This site poses a problem of mixed chemistry: greasy side chains lie among acids and bases, on a surface built from both helices and loops. A binder has to cover the nonpolar parts without stranding charged groups away from water. The target is a PIN domain nuclease from Spirochaetota, possibly one domain of a larger protein, and the binder is a nanobody. Every structure here, and every gain or loss in binding, is a computational estimate rather than a measurement.

Target sequence: MNLILDTHIILWWMDDSDLLPKRYHRAISDINNICFVSAASIWEISIKSSIGKLDIPDNYMEVLFDQNFKELPISWQHTDRVRSLPMYHKDPFDRLLIVQAIVENLTLLSVDKIISEYNVDILAV

Starting nanobody: QVQLQESGGGLVQAGGSLRLSCAASGNITSSDAMGWYRQAPGKEREFVAGIFQEYTTYADSVKGRFTISRDNAKNTVYLQMNSLKPEDTAVYYCAAKLEGSFRRYWGQGTQVTVSS

Predicted complex (target, then binder):
């Protein structure tokens, strides 16, 4: 499977959090799966860290790289398509992740119930 | 700074019920994760239940018997413990984790004792 992780799933994975669904832990750990981390999630982390809402290790991107996470850049196709996405979810970062999952045919890992309102592939927990 | 205060522990007979409460103070919101851990004498602290927004998760040993819930207006999380067994005897700790932080905050713990 080609997976994209929402920002909470990335953070739960890095912290080995008990909140991370077991199925998600198995899917991310499976060497047959490709896990993408969007630049949108890195941007969200950077903003929250800069305003003191997030305390993240300085080397967290090196850790993600060493664990074979693949960068997913943001394209004009992604950012333009957001304008036609229904306004069920209002968080601009989550909205962009949903569009990227649709456009790039990725399976989204998220526990956010609102995201299930979209026609996007979500890995069941 | 986050401070957590547990209450509701005590002595109960097997098959009985207890409801634990954890009142949170400080900079904590519904976007932050909260949960319950427990530690029996001579054992490591183990996960019991967690809540994040509408998402809940449970340790296998308590599924179907325990229910975690949250009252955002009171900034309080609850653990409803039903069908209690002697092996549920432990000190129960409330935990909170701010969104994106690796720092975890702990309460002082409340003793739960289940007699046979």
């Amino acid at each position: 499977m080609n997976l994209i992780l929402d920002t909470h799933i990335i953070l739960w994975w890095m912290d080995d959090s008990d909140l991370l669904p077991k199925r998600y832990h198995r899917a991310i750990s499976d060497i047959n799966n490709i896990c993408f981390v969007s630049a949108a999630s890195i941007w969200e982390i950077s903003i929250k860290s800069s305003i003191g809402k997030l305390d993240i290790p300085d080397n967290y991107m090196e850790v993600l790289f060493d664990q074979n996470f693949k960068e997913l850049p943001i394209s004009w196709q992604h950012t333009d398509r957001v304008r036609s996405l229904p306004m069920y979810h209002k968080d601009p970062f989550d909205r962009l992740l949903i569009v990227q999952a649709i456009v790039e045919n990725l399976t989204l890992l998220s526990v956010d119930k609102i995201i299930s309102e979209y026609n996007v592939d979500i890995l069941a927990v | 700074q986050v401070q957590l205060q547990e209450s509701g522990g005590g002595l109960v007979q097997a098959g009985g019920s207890l409801r634990l409460s954890c009142a949170a103070s400080g900079n904590i919101t519904s976007s932050d994760a909260m949960g319950w851990y427990r530690q029996a004498p001579g054992k490591e602290r183990e996960f019991v239940a967690g809540i994040f927004q509408e998402y809940t998760t449970y340790a296998d040993s308590v599924k179907g018997r325990f229910t975690i819930s949250r009252d955002n207006a009171k900034n309080t999380v609850y653990l409803q413990m039903n069908s209690l067994k002697p092996e549920d005897t432990a000190v129960y700790y409330c935990a909170a984790k701010l969104e994106g932080s690796f720092r975890r905050y702990w309460g002082q713990g409340t003793q739960v004792t289940v007699s046979s």

Residues are numbered sequentially along each chain, not by an antibody scheme. The starting design is the current lead until a candidate displaces it.

## Candidate 1: G50→P and F102→Y

Relative to the current lead, G50→P with F102→Y seems to strongly disfavor complex formation in the model. In the lead, the binder's G50 in CDR2 only grazes target L19, while its F102 in CDR3 rests against target M14, D15 and P57. The candidate has no reliable placement on the target, so there are no new contacts to read. Proline restricts the backbone and tyrosine adds a hydroxyl that needs a partner, and either could be responsible. Neither is kept.

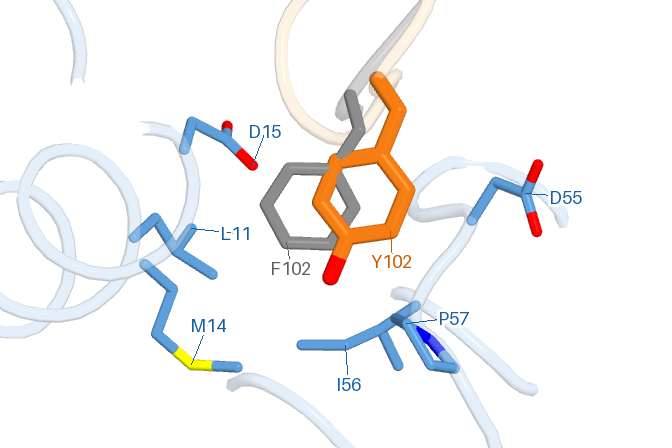
F102→Y beside target M14, D15 and P57, with the old side chain in gray, the new one in orange and target residues in blue. In every panel, a dashed line is a polar contact in that particular model; the text counts only contacts that most of the models share.

## Candidate 2: F52→M and S101→Y

Predicted binding after F52→M and S101→Y is worse than that of the current lead. The binder's F52, in CDR2, lies against target H8, W12 and V111; methionine keeps H8 and W12 but loses V111. In CDR3, S101 only brushes target L54 and D55, whereas tyrosine reaches target K53 and hydrogen-bonds to the backbone of target G52. Binder E99 also escapes its closeness to the like-charged target E44. These apparent gains may fail to repay the loss of a broad, flat ring at 52. The lead stands.

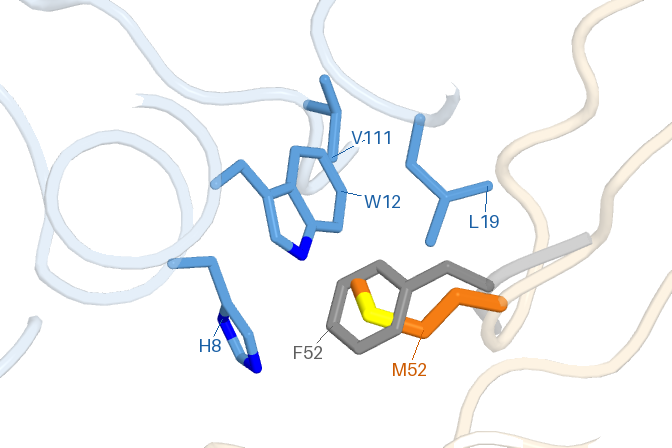
F52→M with target H8, W12, L19 and V111.

## Candidate 3: F52→N and Y55→I

If the binder receives F52→N and Y55→I, it is expected to bind much less strongly. Like F52, the binder's Y55 in CDR2 contacts target W12 and V111. It also covers target P21 and hydrogen-bonds to the backbone of target L19. Asparagine is small and polar, and isoleucine cannot form that hydrogen bond. No dependable complex emerges, plausibly because both rings have left the same nonpolar patch. The pair is dropped.

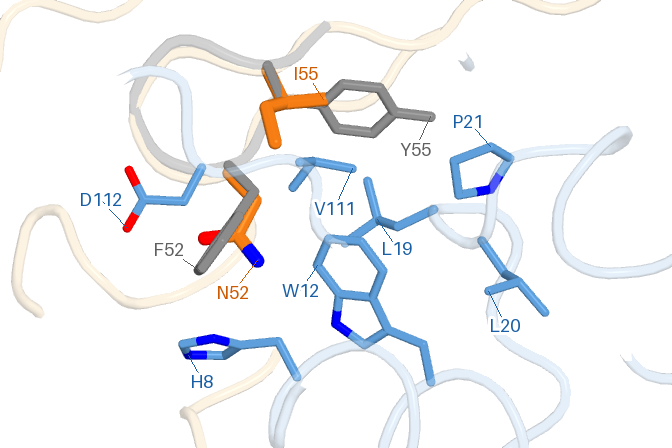
Y55→I and F52→N laid onto the earlier design's pose, near target H8, W12, L19, P21 and V111.

## Candidate 4: Y55→I and F102→H

Y55→I with F102→H probably impairs binding severely, according to the prediction. Binder F52 is intact this time, yet the docking is again uncertain. Histidine retains a ring at binder position 102, but a smaller and more polar one, which may be a poorer match for target M14 and P57. Since both CDR2 and CDR3 change, the damage cannot be assigned to either. The lead is unchanged.

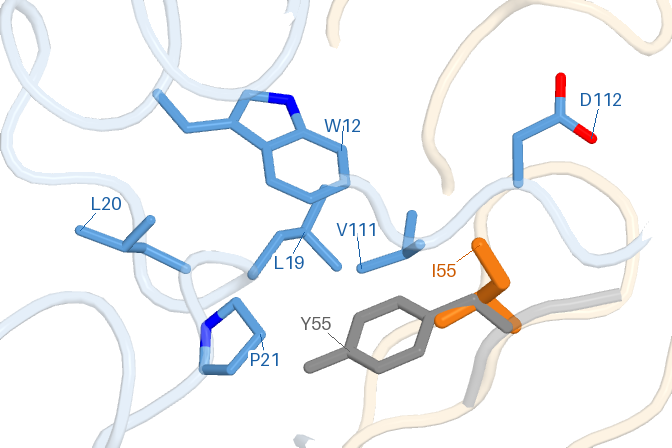
Y55→I laid onto the earlier design's pose, near target W12, L19, P21 and V111.

## Candidate 5: T57→F and G100→R

Given T57→F and G100→R, the model expects greatly diminished binding. The binder's T57 in CDR2 touches target L19, and its G100 in CDR3 skims target L11, L54 and D55. Both replacements are much bulkier, and the candidate finds no convincing position. Crowding is a reasonable guess: a glycine with little contact may sit where there is no room for a side chain. Both are discarded.

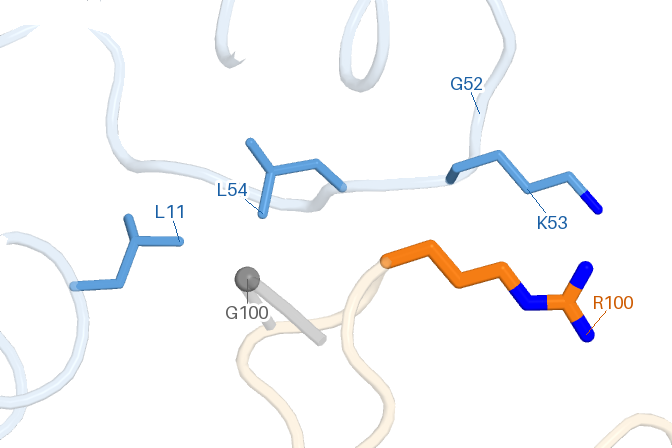
G100→R laid onto the earlier design's pose, near target L11, G52, K53 and L54.

## Candidate 6: K97→L

Think of K97→L as a large upgrade to predicted binding. The binder's K97, in CDR3, forms a salt bridge with target D15; leucine gives that up and settles against target L19. D15 still has partners, because binder R104 takes over the salt bridge and binder S101 moves against it. Binder E99 loses its hydrogen bond to target H8, along with its unfavorable proximity to target E44.

This lone substitution can take the credit. A likely reason is that an uncharged side chain is easier to bury beside L19, while another residue satisfies the acid. The candidate becomes the current lead.

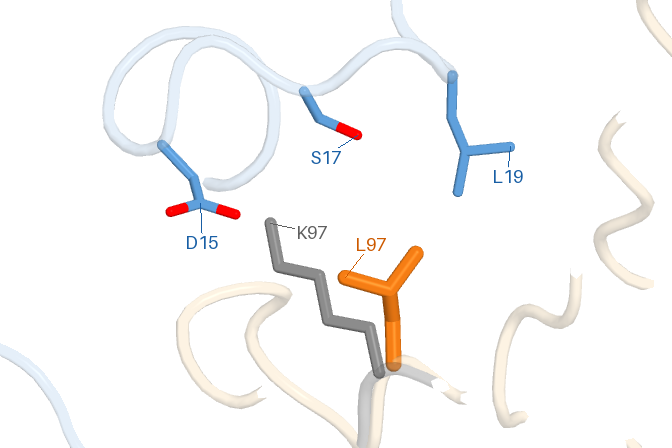
K97→L with target D15, S17 and L19.

## Candidate 7: G50→D and L97→A

Relative to the current lead, G50→D with L97→A seems to heavily disfavor the modelled complex. Both binder positions face target L19, the glycine only glancingly. Alanine shortens the side chain that covered it, while aspartate would bring a charge near this leucine and the acidic target D18. Either might explain why no trustworthy arrangement appears. The lead keeps G50 and L97.

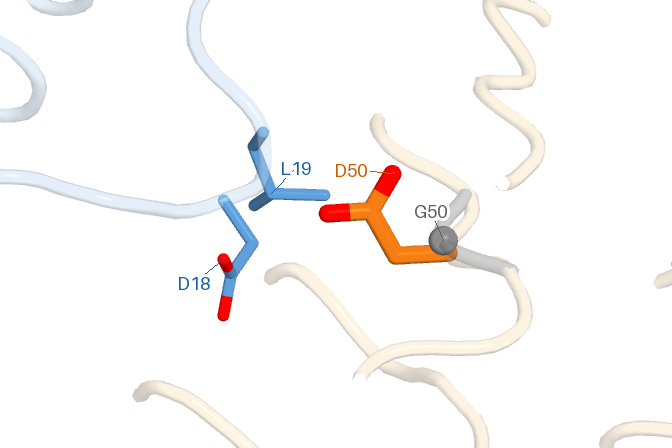
G50→D laid onto the earlier design's pose, near target D18 and L19.

## Candidate 8: L97→F and E99→R

Computed binding after L97→F and E99→R is far worse than that of the current lead. Phenylalanine at binder position 97 loses target L19 and finds no consistent replacement, so greasiness alone does not secure that contact. In CDR3, the binder's E99 forms a salt bridge with target K48; arginine abandons it and lies along target K53, L54 and D55. A positive charge near these lysines may add to the cost. Neither substitution goes forward.

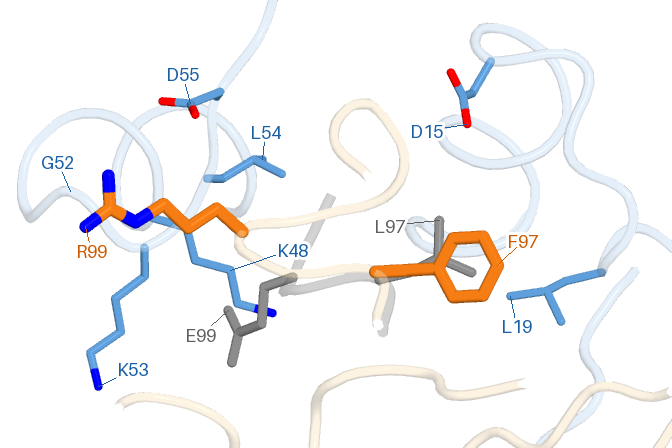
E99→R and L97→F with target D15, L19, K48, K53, L54 and D55.

## Candidate 9: I51→V and F52→Y

If the binder is given I51→V and F52→Y, it is predicted to bind much more weakly. At binder position 51 in CDR2, valine grazes target L19 just as isoleucine does. Tyrosine at 52 keeps target H8, W12 and V111 and adds a hydrogen bond to H8, while binder S101 slips off target D15. These modest changes do not explain so large a drop, a reminder that an extra hydrogen bond guarantees nothing. The lead stays.

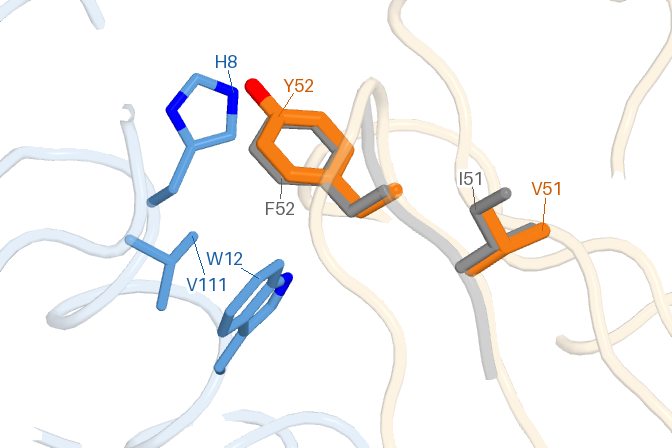
F52→Y and I51→V with target H8, W12 and V111.

## Candidate 10: Y55→D and F102→Y

Y55→D with F102→Y probably weakens binding sharply, by the model's estimate. Aspartate replaces the binder's ring against target W12, P21 and V111 with a short, charged group. Binder F102 is by now surrounded by target L11, M14, I56 and P57, a nonpolar setting with little obvious use for a hydroxyl. The complex cannot be placed with confidence, and both substitutions are set aside.

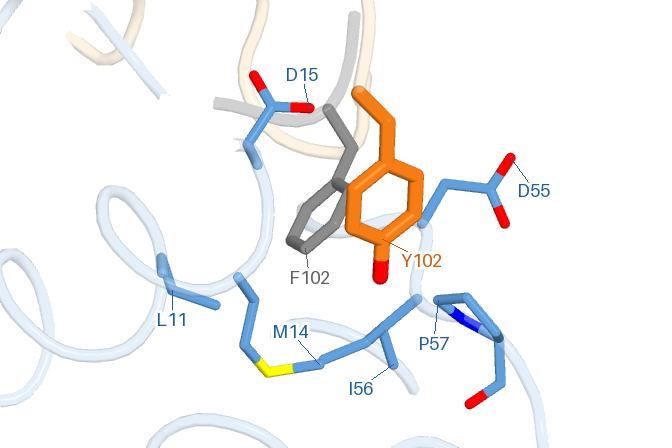
F102→Y with target L11, M14, D15, D55, I56 and P57.

## Candidate 11: T57→L and S101→T

Given T57→L and S101→T, the model expects much poorer binding. Leucine at binder position 57 touches target L19, as threonine does. Binder S101 rests on target D15, whereas T101 leans on target D55 and uses its backbone to hydrogen-bond with D15 and the D55 backbone. Binder E99 also reaches target L11. However, the salt bridge from binder R104 to target D15 disappears, which may outweigh these additions, though the contacts leave the cause uncertain. The lead is retained.

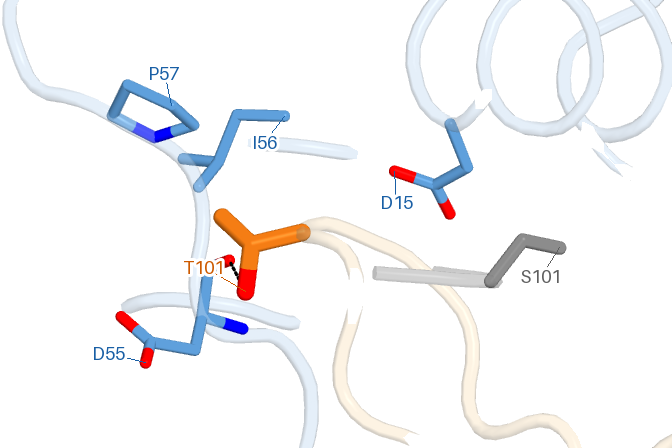
S101→T with the old binder laid onto the new pose, near target D15, D55, I56 and P57.

## Candidate 12: F52→Q and F102→I

Think of F52→Q with F102→I as a major downgrade to predicted binding. Glutamine puts a polar amide where the binder's ring meets target H8, W12 and V111. Isoleucine keeps position 102 nonpolar but offers a branched shape to the patch around target M14 and P57. No credible binding mode remains, which fits a need for these rings without showing which matters more. Both phenylalanines stay.

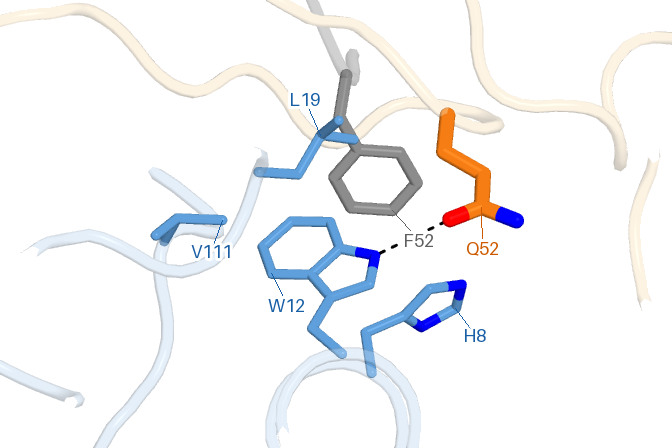
F52→Q with target H8, W12, L19 and V111.

## Candidate 13: L97→R and R103→K

Relative to the current lead, L97→R with R103→K seems to strongly disfavor association in the model. Arginine at binder position 97 leaves target L19 and forms a salt bridge with target D15, much like the original lysine, and binder S101 and R104 both lose D15. In CDR3, binder R103 has a salt bridge with target D55, but lysine makes no lasting contact. The candidate apparently just swaps partners at one acid while releasing the other. It is not adopted.

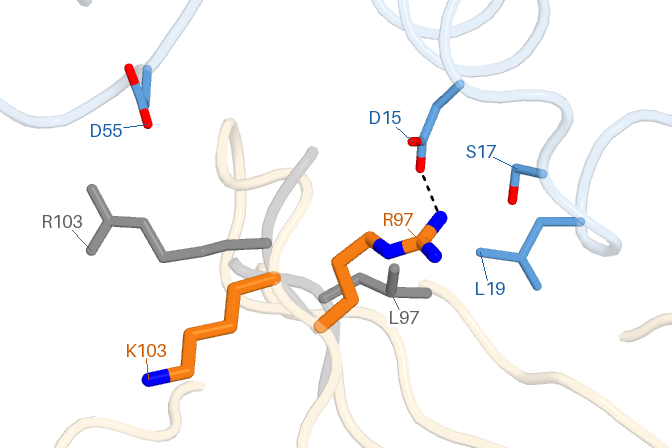
L97→R and R103→K with target D15, S17, L19 and D55.

## Candidate 14: E99→S and S101→G

Predicted binding after E99→S and S101→G is better than that of the current lead. Serine at binder position 99 gives up the salt bridge with target K48, instead touching target L54 and hydrogen-bonding to the backbone of target D55. Glycine at 101 retains only a faint contact with target D15, and binder F102 gains contact with D55. Smaller residues may let CDR3 nestle against this target loop, although their contributions cannot be separated. Both are carried into the new lead.

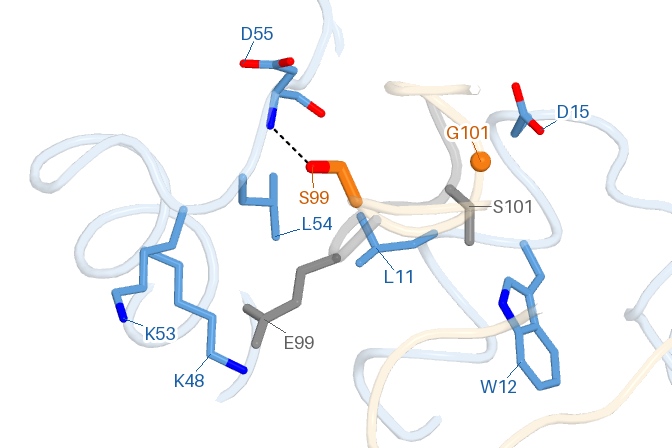
E99→S and S101→G with target D15, K48, L54 and D55.

## Candidate 15: L97→Q and S99→D

If the binder takes L97→Q and S99→D, it is expected to bind more strongly. Glutamine at binder position 97 trades contact with target L19 for a hydrogen bond to target W12, suggesting that an uncharged residue here need not be greasy. Aspartate at 99 leaves target L54 and D55 and restores the salt bridge with target K48, using a shorter side chain than glutamate.

The binder's backbone also gains hydrogen bonds: S31 in CDR1 to target H8, F102 to the backbone of target D55, and R103 to D55. F102 loses its packing against D55, and R103 its hydrogen bond to the backbone of target G52. The benefit belongs to the pair, and both are kept.

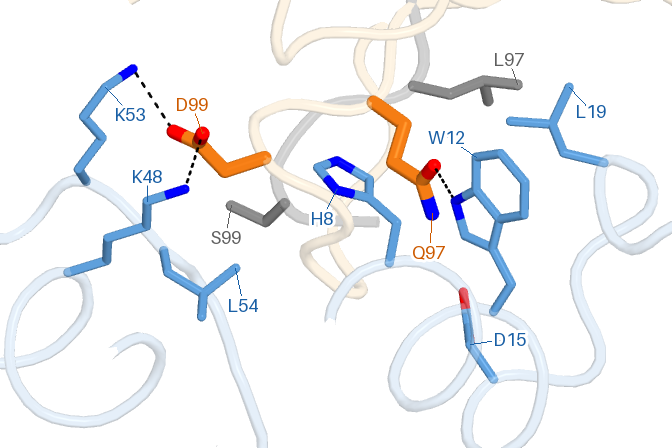
S99→D and L97→Q with target H8, W12, L19, K48 and L54.

## What the target asks of a binder

Candidate 15 is the best design overall, carrying K97→Q, E99→D and S101→G relative to the start. Its predicted binding is far better than the starting design's, and its interface is modelled with confidence.

Final nanobody: QVQLQESGGGLVQAGGSLRLSCAASGNITSSDAMGWYRQAPGKEREFVAGIFQEYTTYADSVKGRFTISRDNAKNTVYLQMNSLKPEDTAVYYCAAQLDGGFRRYWGQGTQVTVSS

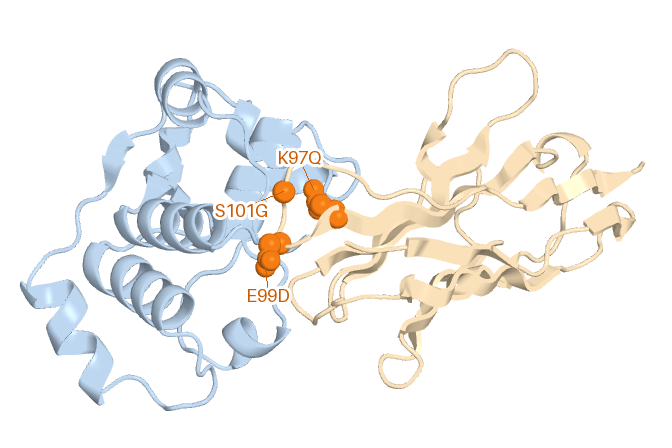
The whole final complex, with the target in pale blue, the binder in pale orange and side chains that differ from the start as orange spheres.

The predictions favor keeping the binder's aromatic anchors: F52 against target H8, W12 and V111; Y55 against target W12, P21 and V111, with its hydrogen bond to the L19 backbone; and F102 against target M14, I56 and P57. Every candidate that alters one fares worse, even with tyrosine for phenylalanine, though always alongside a second substitution.

In CDR3, they favor a medium-sized, uncharged residue at 97, either leucine beside target L19 or glutamine bonded to target W12. Position 99 does best as aspartate facing target K48, with serine also workable, and 101 as glycine. Binder R103 and R104 serve target D55 and D15. Elsewhere, the final model has binder Y37 and F47 on target D18, T57 on target L19, and salt bridges from binder E54 to target K113 and binder D60 to target K22, although binder K63 sits close to that same positive charge.

On the same largely paired evidence, the predictions discourage positive charge at binder positions 97 and 99, replacing the glycines at 50 and 100, and adding bulk at 57 or 101. They favor preserved rings and a compact CDR3 that leaves the target's acids with partners.